Biochemist: The target is a formylmethanofuran dehydrogenase subunit E domain-containing protein from a Gammaproteobacteria bacterium.

Target sequence: MHVAIGKRLAIADRSKVRHLTYAGLLDFHQGDSWWGLSVGFRALQVAGKVLSREKLWDREHLRITSAHPGPGVRDAIEYVTRCVSRGRFRLACSRDEIRCSRNMRFEWRVSDERETVRVRLRRGFVPDAFFDLLDRVNTPRESPEDRQRFDDFKRELSDRLWHVRLEDPFKVDSLDVDVTGHA

Starting minibinder: SEIEARIDDLIESINFILIVSAKYGVKEVDLEQGDLKITVTADLPPDSGGDFELAEITIVAKRNGKEYRLVALNKDLTDEKIREFFEEVLS

Here is the predicted structure of the unmutated complex.
């Protein structure tokens, strides 16, 4: 598909078309949320391919619901779609799960005026060991070794995601507005 | 080298943009790479019959307050011409 190749993504913003890259996203973020950045960007590449079958997708028509509270995913969404700054982004997780936790979901709904695409990371892509570390790094039990292992794991998950075919780690569904009950 | 890898990435980006422009009929695409701001414009003549090989491609690169420009027909815009252009821009 032409809208997303390698680490590149094309998107329109009204009449202006932008070539975006994962490297540009890293420069935009300037933090250490490498896993969230990678999975967010790749999920948007998947959504963009689906929404651009006939016409290049356009920031002016997009709305996004994310089940993932992480700042890397949020920045990927903002960098690519501007939905956060333009008031078209919603975080669909419980108030008790504002921070990254074992209960966070890797699921995004990307809507334009015609359809909604649900993109979900397949179960098992993120090993249980990642969540075991995540539970520890947010408690008094955290050690410096736990923090380093967590950072290494984020890099490993990111690298793994980039070394598989784009669609392989994701489940993709088309959703009807009537099916979703006008939510 | 670092510069060679950077130019390789720019060549790939230009070729990606030309694919997008051809498929969607887009006349202008912007990209950024580090300190470079680049605009790729495709002007397809009305009597071309839709043949994107006949489009006039303009690449404008801005860096450190300087502007560089390359104009060529798509059919003549080789990887080597793109490389030579960015070698000058990054020199």
């Amino acid at each position: 598909m032409h809208v997303a190749i390698g680490k590149r993504l094309a998107i329109a913003d009204r009449s202006k078309v932008r070539h975006l890259t994962y490297a540009g996203l890293l420069d935009f973020h300037q933090g250490d949320s490498w896993w969230g950045l990678s999975v967010g960007f790749r999920a948007l590449q998947v959504a963009g391919k689906v929404l651009s079958r006939e016409k290049l997708w356009d920031r002016e028509h997009l709305r996004i619901t994310s089940a993932h509270p992480g700042p890397g995913v949020r920045d990927a969404i903002e960098y690519v779609t501007r939905c956060v700054s333009r008031g078209r982004f919603r975080l669909a997780c419980s108030r008790d799960e504002i921070r990254c936790s074992r209960n966070m979901r890797f699921e995004w709904r990307v809507s334009d005026e015609r359809e909604t695409v649900r993109v979900r990371l397949r179960r098992g892509f993120v090993p249980d060991a990642f969540f075991d570390l995540l539970d520890r790094v947010n408690t008094p039990r955290e050690s410096p070794e736990d923090r380093q292992r967590f950072d290494d794991f984020k890099r490993e998950l990111s690298d793994r995601l980039w070394h598989v075919r784009l669609e392989d780690p994701f489940k993709v569904d088309s959703l009807d507005v009537d099916v979703t009950g006008h939510a | 080298s670092e510069i060679e890898a950077r130019i390789d990435d720019l060549i790939e980006s230009i070729n990606f943009i030309l694919i997008v422009s051809a498929k969607y009929g887009v006349k202008e695409v912007d990209l950024e790479q580090g300190d470079l701001k680049i605009t790729v414009t495709a002007d397809l003549p009305p009597d071309s019959g839709g043949d994107f090989e006949l489009a006039e491609i303009t690449i404008v690169a801005k860096r450190n307050g300087k502007e560089y420009r390359l104009v060529a027909l798509n059919k003549d815009l080789t990887d080597e011409k793109i490389r030579e252009f960015f070698e000058e821009v990054l020199s």

Structural biologist: All structures and outcomes here are computed predictions, and none is confirmed by experiment.

Biochemist: The first round changes the binder's Val29 to Tyr. What happens?

Structural biologist: Val29, in the first strand, packs against target Val17 and His19. With tyrosine, predicted binding is much weaker, and no reliable complex emerges. The ring is probably too bulky for this spot.

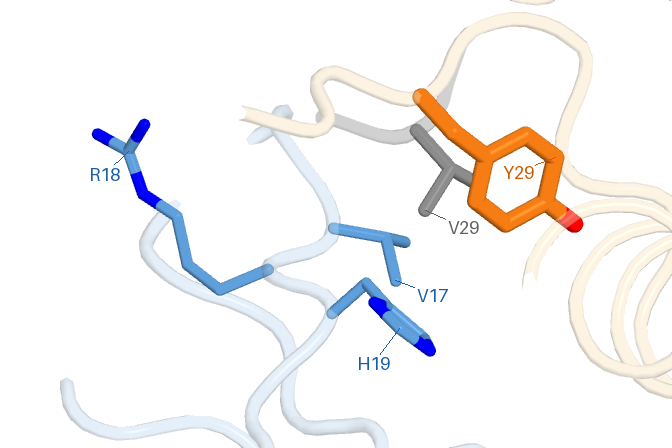
Val29 to Tyr beside target Val17, Arg18 and His19, with the old side chain gray, the new one orange and target residues blue. Here and below, any dashes link polar atoms that lie close in one sampled model; the discussion ignores those that don't recur across predictions.

Biochemist: What about its neighbor, Asp30 to Pro?

Structural biologist: Asp30 makes backbone hydrogen bonds with target Val17 and His19 and a salt bridge with Arg18. The variant is expected to be a far weaker binder, with no dependable placement. Proline lacks both the charge and the backbone NH used in strand pairing.

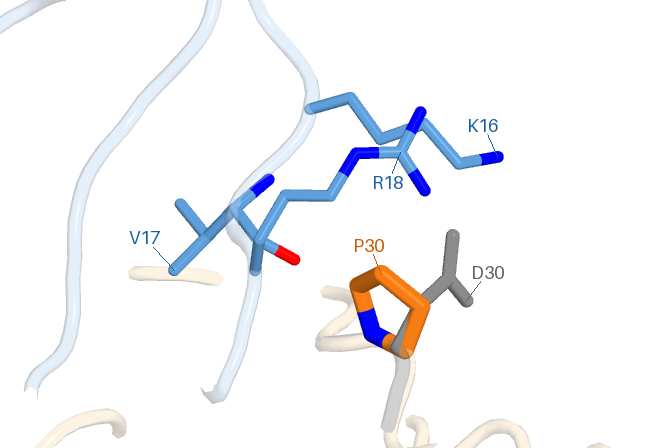
Asp30 to Pro, overlaid on the earlier pose, with target Lys16, Val17 and Arg18.

Biochemist: And Glu12 to Tyr, in the binder's first helix?

Structural biologist: Glu12 forms a salt bridge with target Arg8. Predicted binding is much weaker, and the docking becomes uncertain. A neutral ring presumably cannot replace that charge pairing.

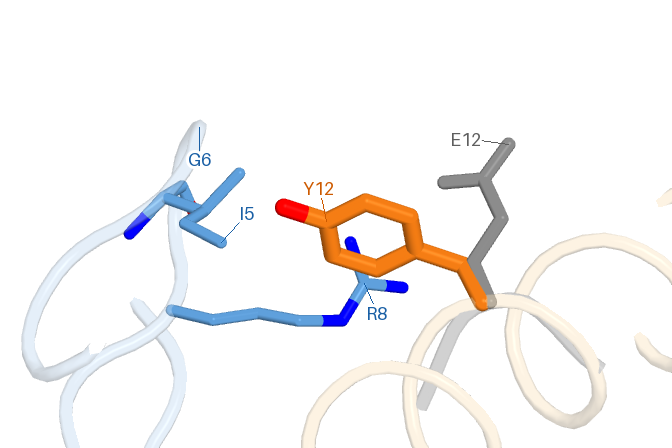
Glu12 to Tyr, overlaid on the earlier pose, with target Ile5, Gly6 and Arg8.

Biochemist: How does Ser13 to Glu fare?

Structural biologist: Ser13 hydrogen-bonds to target Arg8 and His19 and rests against that histidine. Predicted binding is far weaker, without a convincing pose. Even with an arginine nearby, glutamate may simply be too long to fit.

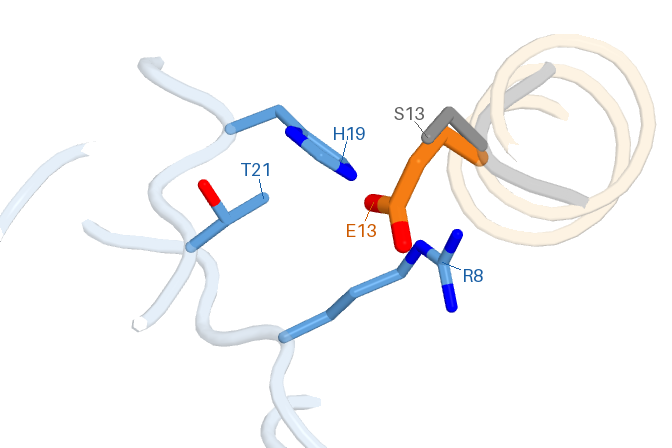
Ser13 to Glu, overlaid on the earlier pose, with target Arg8, His19 and Thr21.

Biochemist: What does Ala72 to Gly do?

Structural biologist: Ala72, in the binder's fourth strand, has no lasting contact with the target. Predicted binding is essentially unchanged. Glycine makes no steady contact either, and the starting design remains the reference.

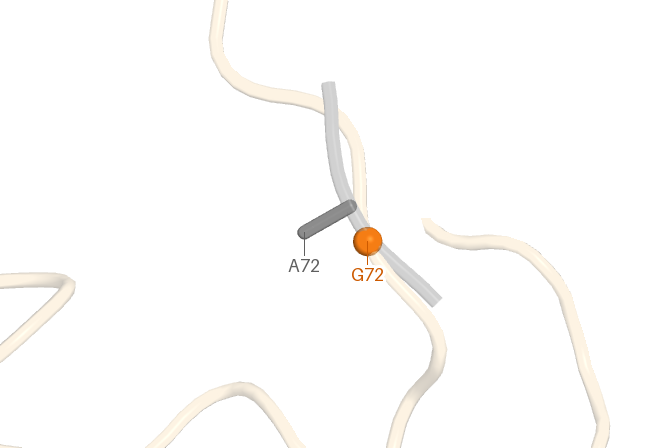
Ala72 to Gly, with no target residue near enough to draw.

Biochemist: Suppose Phe16 to Lys comes together with Glu28 to Lys.

Structural biologist: Phe16, on the first helix, packs against target Val3, Ile5, Arg8, Leu9, Ala10 and His19, while Glu28, in the first strand, grazes Lys16 and Val17. This is expected to be a much weaker binder, and no trustworthy complex forms. Losing the aromatic anchor could hurt, as could putting positive charge near target Lys16, but the effects cannot be separated.

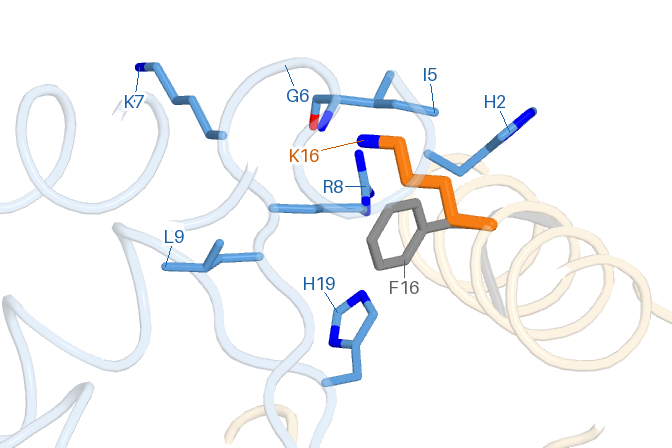
Phe16 to Lys, overlaid on the earlier pose, with target residues including Ile5, Arg8, Leu9 and His19.

Biochemist: What about Asp30 to Asn?

Structural biologist: Again, the aspartate pairs with the target's strand and with Arg18. Predicted binding is far weaker, with the pose left in doubt. Asparagine keeps the size and the backbone NH, which points to the negative charge as important.

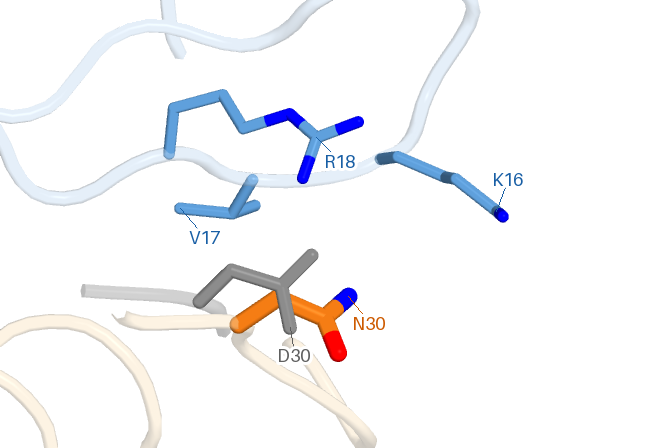
Asp30 to Asn with target Lys16, Val17 and Arg18.

Biochemist: And Lys23 to Thr combined with Glu28 to Lys?

Structural biologist: Lys23, on the first helix, leans on target His2, and Glu28 lightly brushes Lys16 and Val17. The pair gives much weaker predicted binding and no settled pose. Lys28 is shared with the earlier double substitution, making it a suspect, though neither round isolates it.

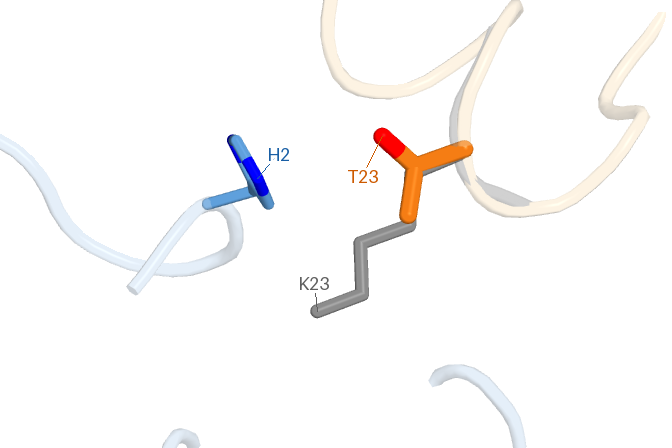
Lys23 to Thr, overlaid on the earlier pose, with target His2.

Biochemist: Then take Glu28 to Asp alone.

Structural biologist: The glutamate has only that glancing contact with target Lys16 and Val17. The variant is expected to be a far weaker binder and cannot be placed reliably. Such light contacts don't explain this, though reach may matter as well as charge.

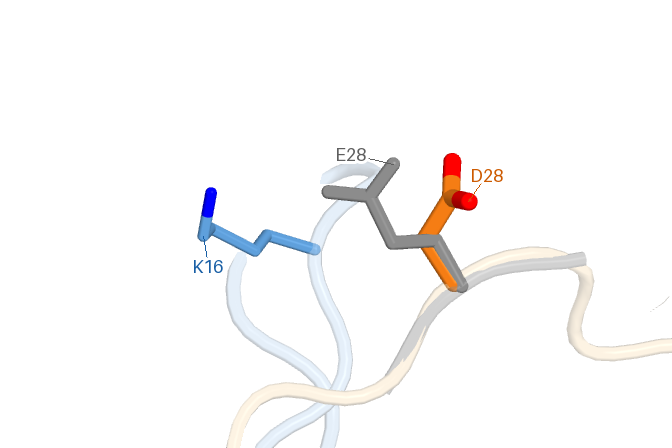
Glu28 to Asp, overlaid on the earlier pose, with target Lys16.

Biochemist: How about Val20 to Asn?

Structural biologist: Val20, on the first helix, packs against target Ala10. Predicted binding is much weaker, and the arrangement is uncertain. A polar amide probably suits this nonpolar contact poorly, since burying it costs hydrogen bonds to water.

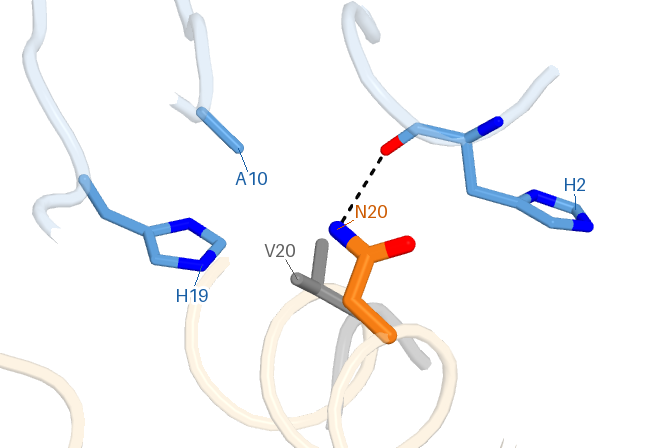
Val20 to Asn with target His2, Ala10 and His19.

Biochemist: What comes of Lys23 to Asn with Tyr24 to Phe?

Structural biologist: Lys23 touches target His2. Tyr24 hydrogen-bonds to the backbone of target Ser52 and packs against Ser52, Lys55 and Leu56. Predicted binding is stronger, so this becomes the reference. Asn23 now rests on target Met1, and Phe24 loses the hydrogen bond but keeps the packing and adds Met1 and Val3. Binder Ile19 also meets target Ile5, while Val29 leaves target His19. Wider nonpolar contact may be the reason, but neither substitution can be credited alone.

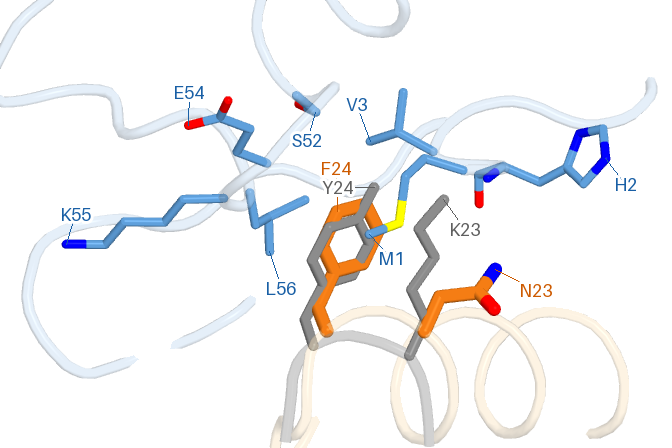
Lys23 to Asn and Tyr24 to Phe with target residues including Met1, His2, Val3, Ser52, Lys55 and Leu56.

Biochemist: On that reference, what do Ser13 to Val and Ile82 to Leu do?

Structural biologist: Ser13 hydrogen-bonds to target Arg8 and His19, whereas Ile82, in the second helix, makes no steady target contact. Together they give far weaker predicted binding and no credible pose. Losing the serine hydroxyl seems the likelier cause, although an effect of Leu82 on the fold is possible.

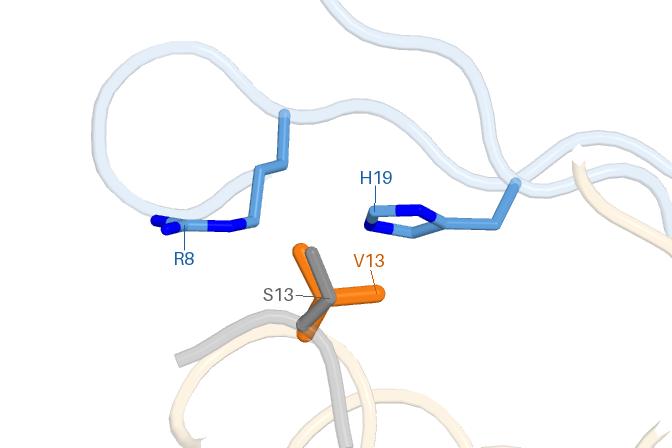
Ser13 to Val with target Arg8 and His19.

Biochemist: And Leu31 to Met?

Structural biologist: Leu31, in the first strand, lies against target His19. The variant is expected to be a stronger binder and is carried forward. Met31 keeps that contact, and binder Val29 regains its own with the histidine. The flexible, unbranched chain may let both settle around the ring.

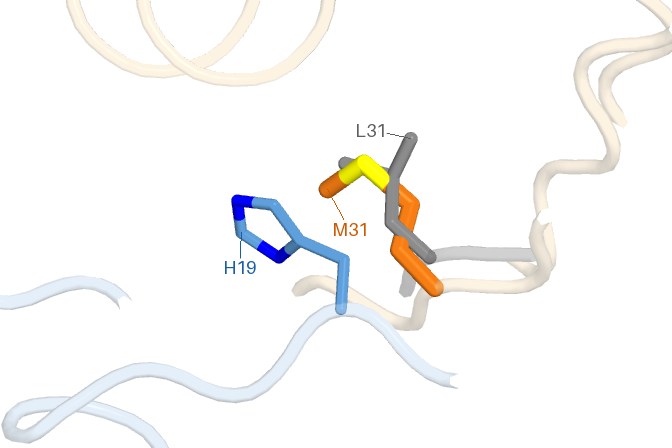
Leu31 to Met with target His19.

Biochemist: What happens with Asp30 to Leu?

Structural biologist: Asp30 still supplies the backbone bonds and the salt bridge to target Arg18. Predicted binding is much weaker. Leu30 preserves the backbone bonds to target Val17 and His19 and packs on Lys16, but the salt bridge is gone, and binder Ser13 stops packing against His19. As with proline and asparagine, the missing charge is a likely cause.

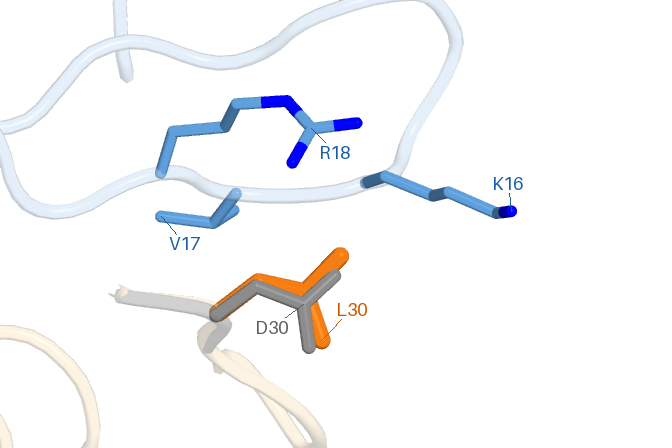
Asp30 to Leu with target Lys16, Val17 and Arg18.

Biochemist: What about Ser13 to Asn?

Structural biologist: The serine bridges target Arg8 and His19 with hydrogen bonds. Here predicted binding is weaker. Asn13 still bonds to Arg8 and touches His19, but its hydrogen bond to the histidine is lost, as is the backbone hydrogen bond between binder Asp9 and Arg8. Taken with glutamate and valine, this suggests a site for something both small and polar.

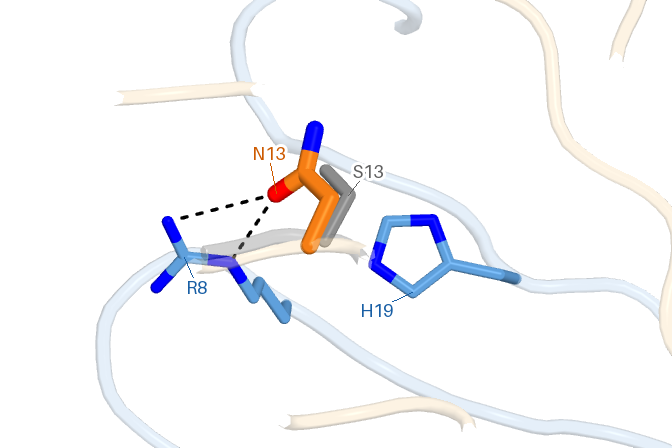
Ser13 to Asn with target Arg8 and His19.

Biochemist: And Val29 to Ser?

Structural biologist: Val29 sits against target Val17 and His19. With serine, the design is expected to be a stronger binder, and it becomes the reference. Ser29 hardly reaches either residue, but binder Glu28 now packs and forms a salt bridge with target Lys16, and Val20 meets His19. Meanwhile, Ser13 loses its packing on His19, and Phe16 loses target Leu9 and Ala10. A smaller side chain may let the binder reseat itself, which also fits the tyrosine result.

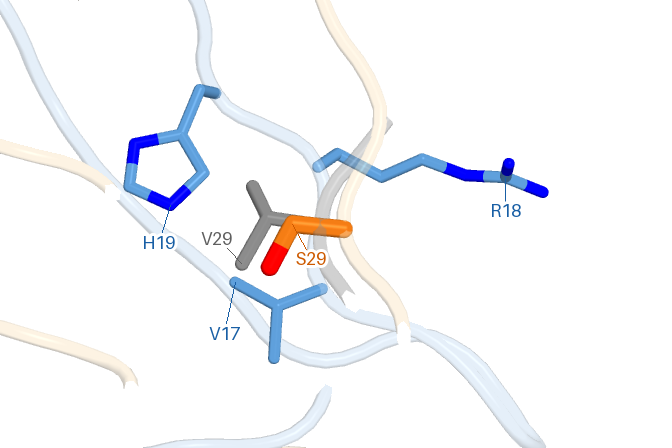
Val29 to Ser with target Val17, Arg18 and His19.

Biochemist: How does Glu28 to Arg fare from there?

Structural biologist: Glu28 now has that salt bridge and packing with target Lys16, plus a backbone hydrogen bond to Val17. Predicted binding is far weaker. Arg28 loses these and merely skims Val17, although binder Phe24 picks up target Ser52. Repulsion from Lys16 is plausible, and together with the aspartate result it suggests a need for a long, acidic side chain.

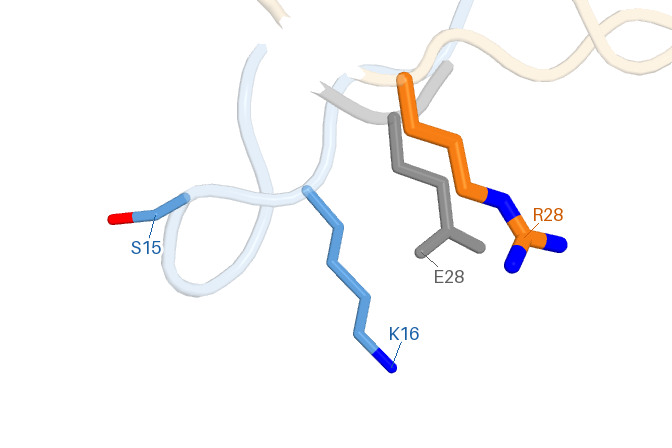
Glu28 to Arg with target Ser15 and Lys16.

Biochemist: And Glu12 to Arg?

Structural biologist: Glu12 pairs with target Arg8. The variant is expected to be a weaker binder. Arg12 puts like charges close together, and a new contact between binder Asp30 and target Lys16 apparently doesn't compensate. Tyrosine also removed this salt bridge, though the contacts don't show why it fared even worse.

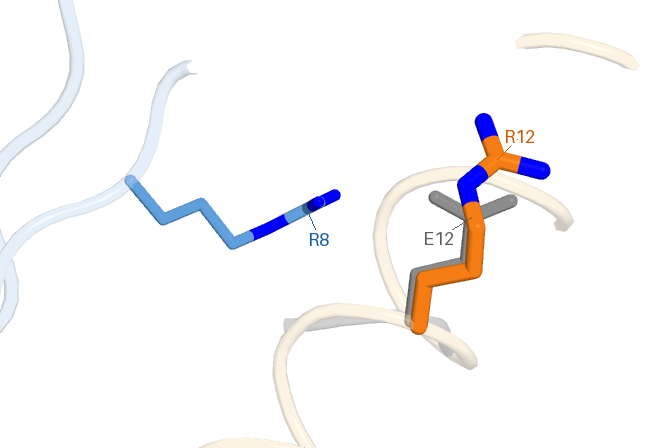
Glu12 to Arg with target Arg8.

Biochemist: Which design is best overall?

Structural biologist: The one carrying Lys23 to Asn, Tyr24 to Phe, Val29 to Ser and Leu31 to Met. Its predicted binding is much stronger than the starting design's, and its interface is modelled with confidence.

Final sequence: SEIEARIDDLIESINFILIVSANFGVKESDMEQGDLKITVTADLPPDSGGDFELAEITIVAKRNGKEYRLVALNKDLTDEKIREFFEEVLS

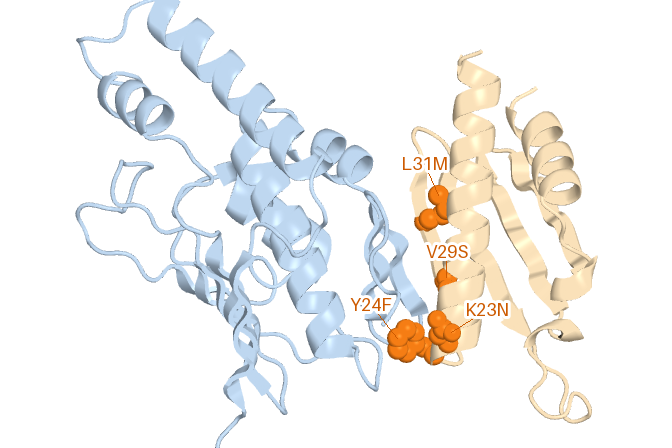
The whole final complex, with the target pale blue, the binder pale orange and side chains that differ from the start as orange spheres.

Biochemist: So what does this target want from a binder?

Structural biologist: The predictions favor acidic partners for its basic residues: binder Asp9 and Glu12 for target Arg8, Glu28 for Lys16, and Asp30 for Arg18. Positions 28 and 30 also pair through their backbones with the target's strand at Val17 and His19.

They favor nonpolar packing alongside those charges. Binder Phe16 covers target residues 2 to 5, Arg8 and His19, and Phe24 meets Val3, Lys55 and Leu56, though neither is tested alone. Binder Ile17, Val20 and Met31 gather around target His19, and Val26 rests on Val17. Small serines are preferred at binder position 13, which hydrogen-bonds to Arg8, and at 29.

The predictions argue against larger side chains at binder positions 13 and 29, a polar amide at 20, a shorter acid at 28, and removing or reversing the negative charge at 12, 28 or 30.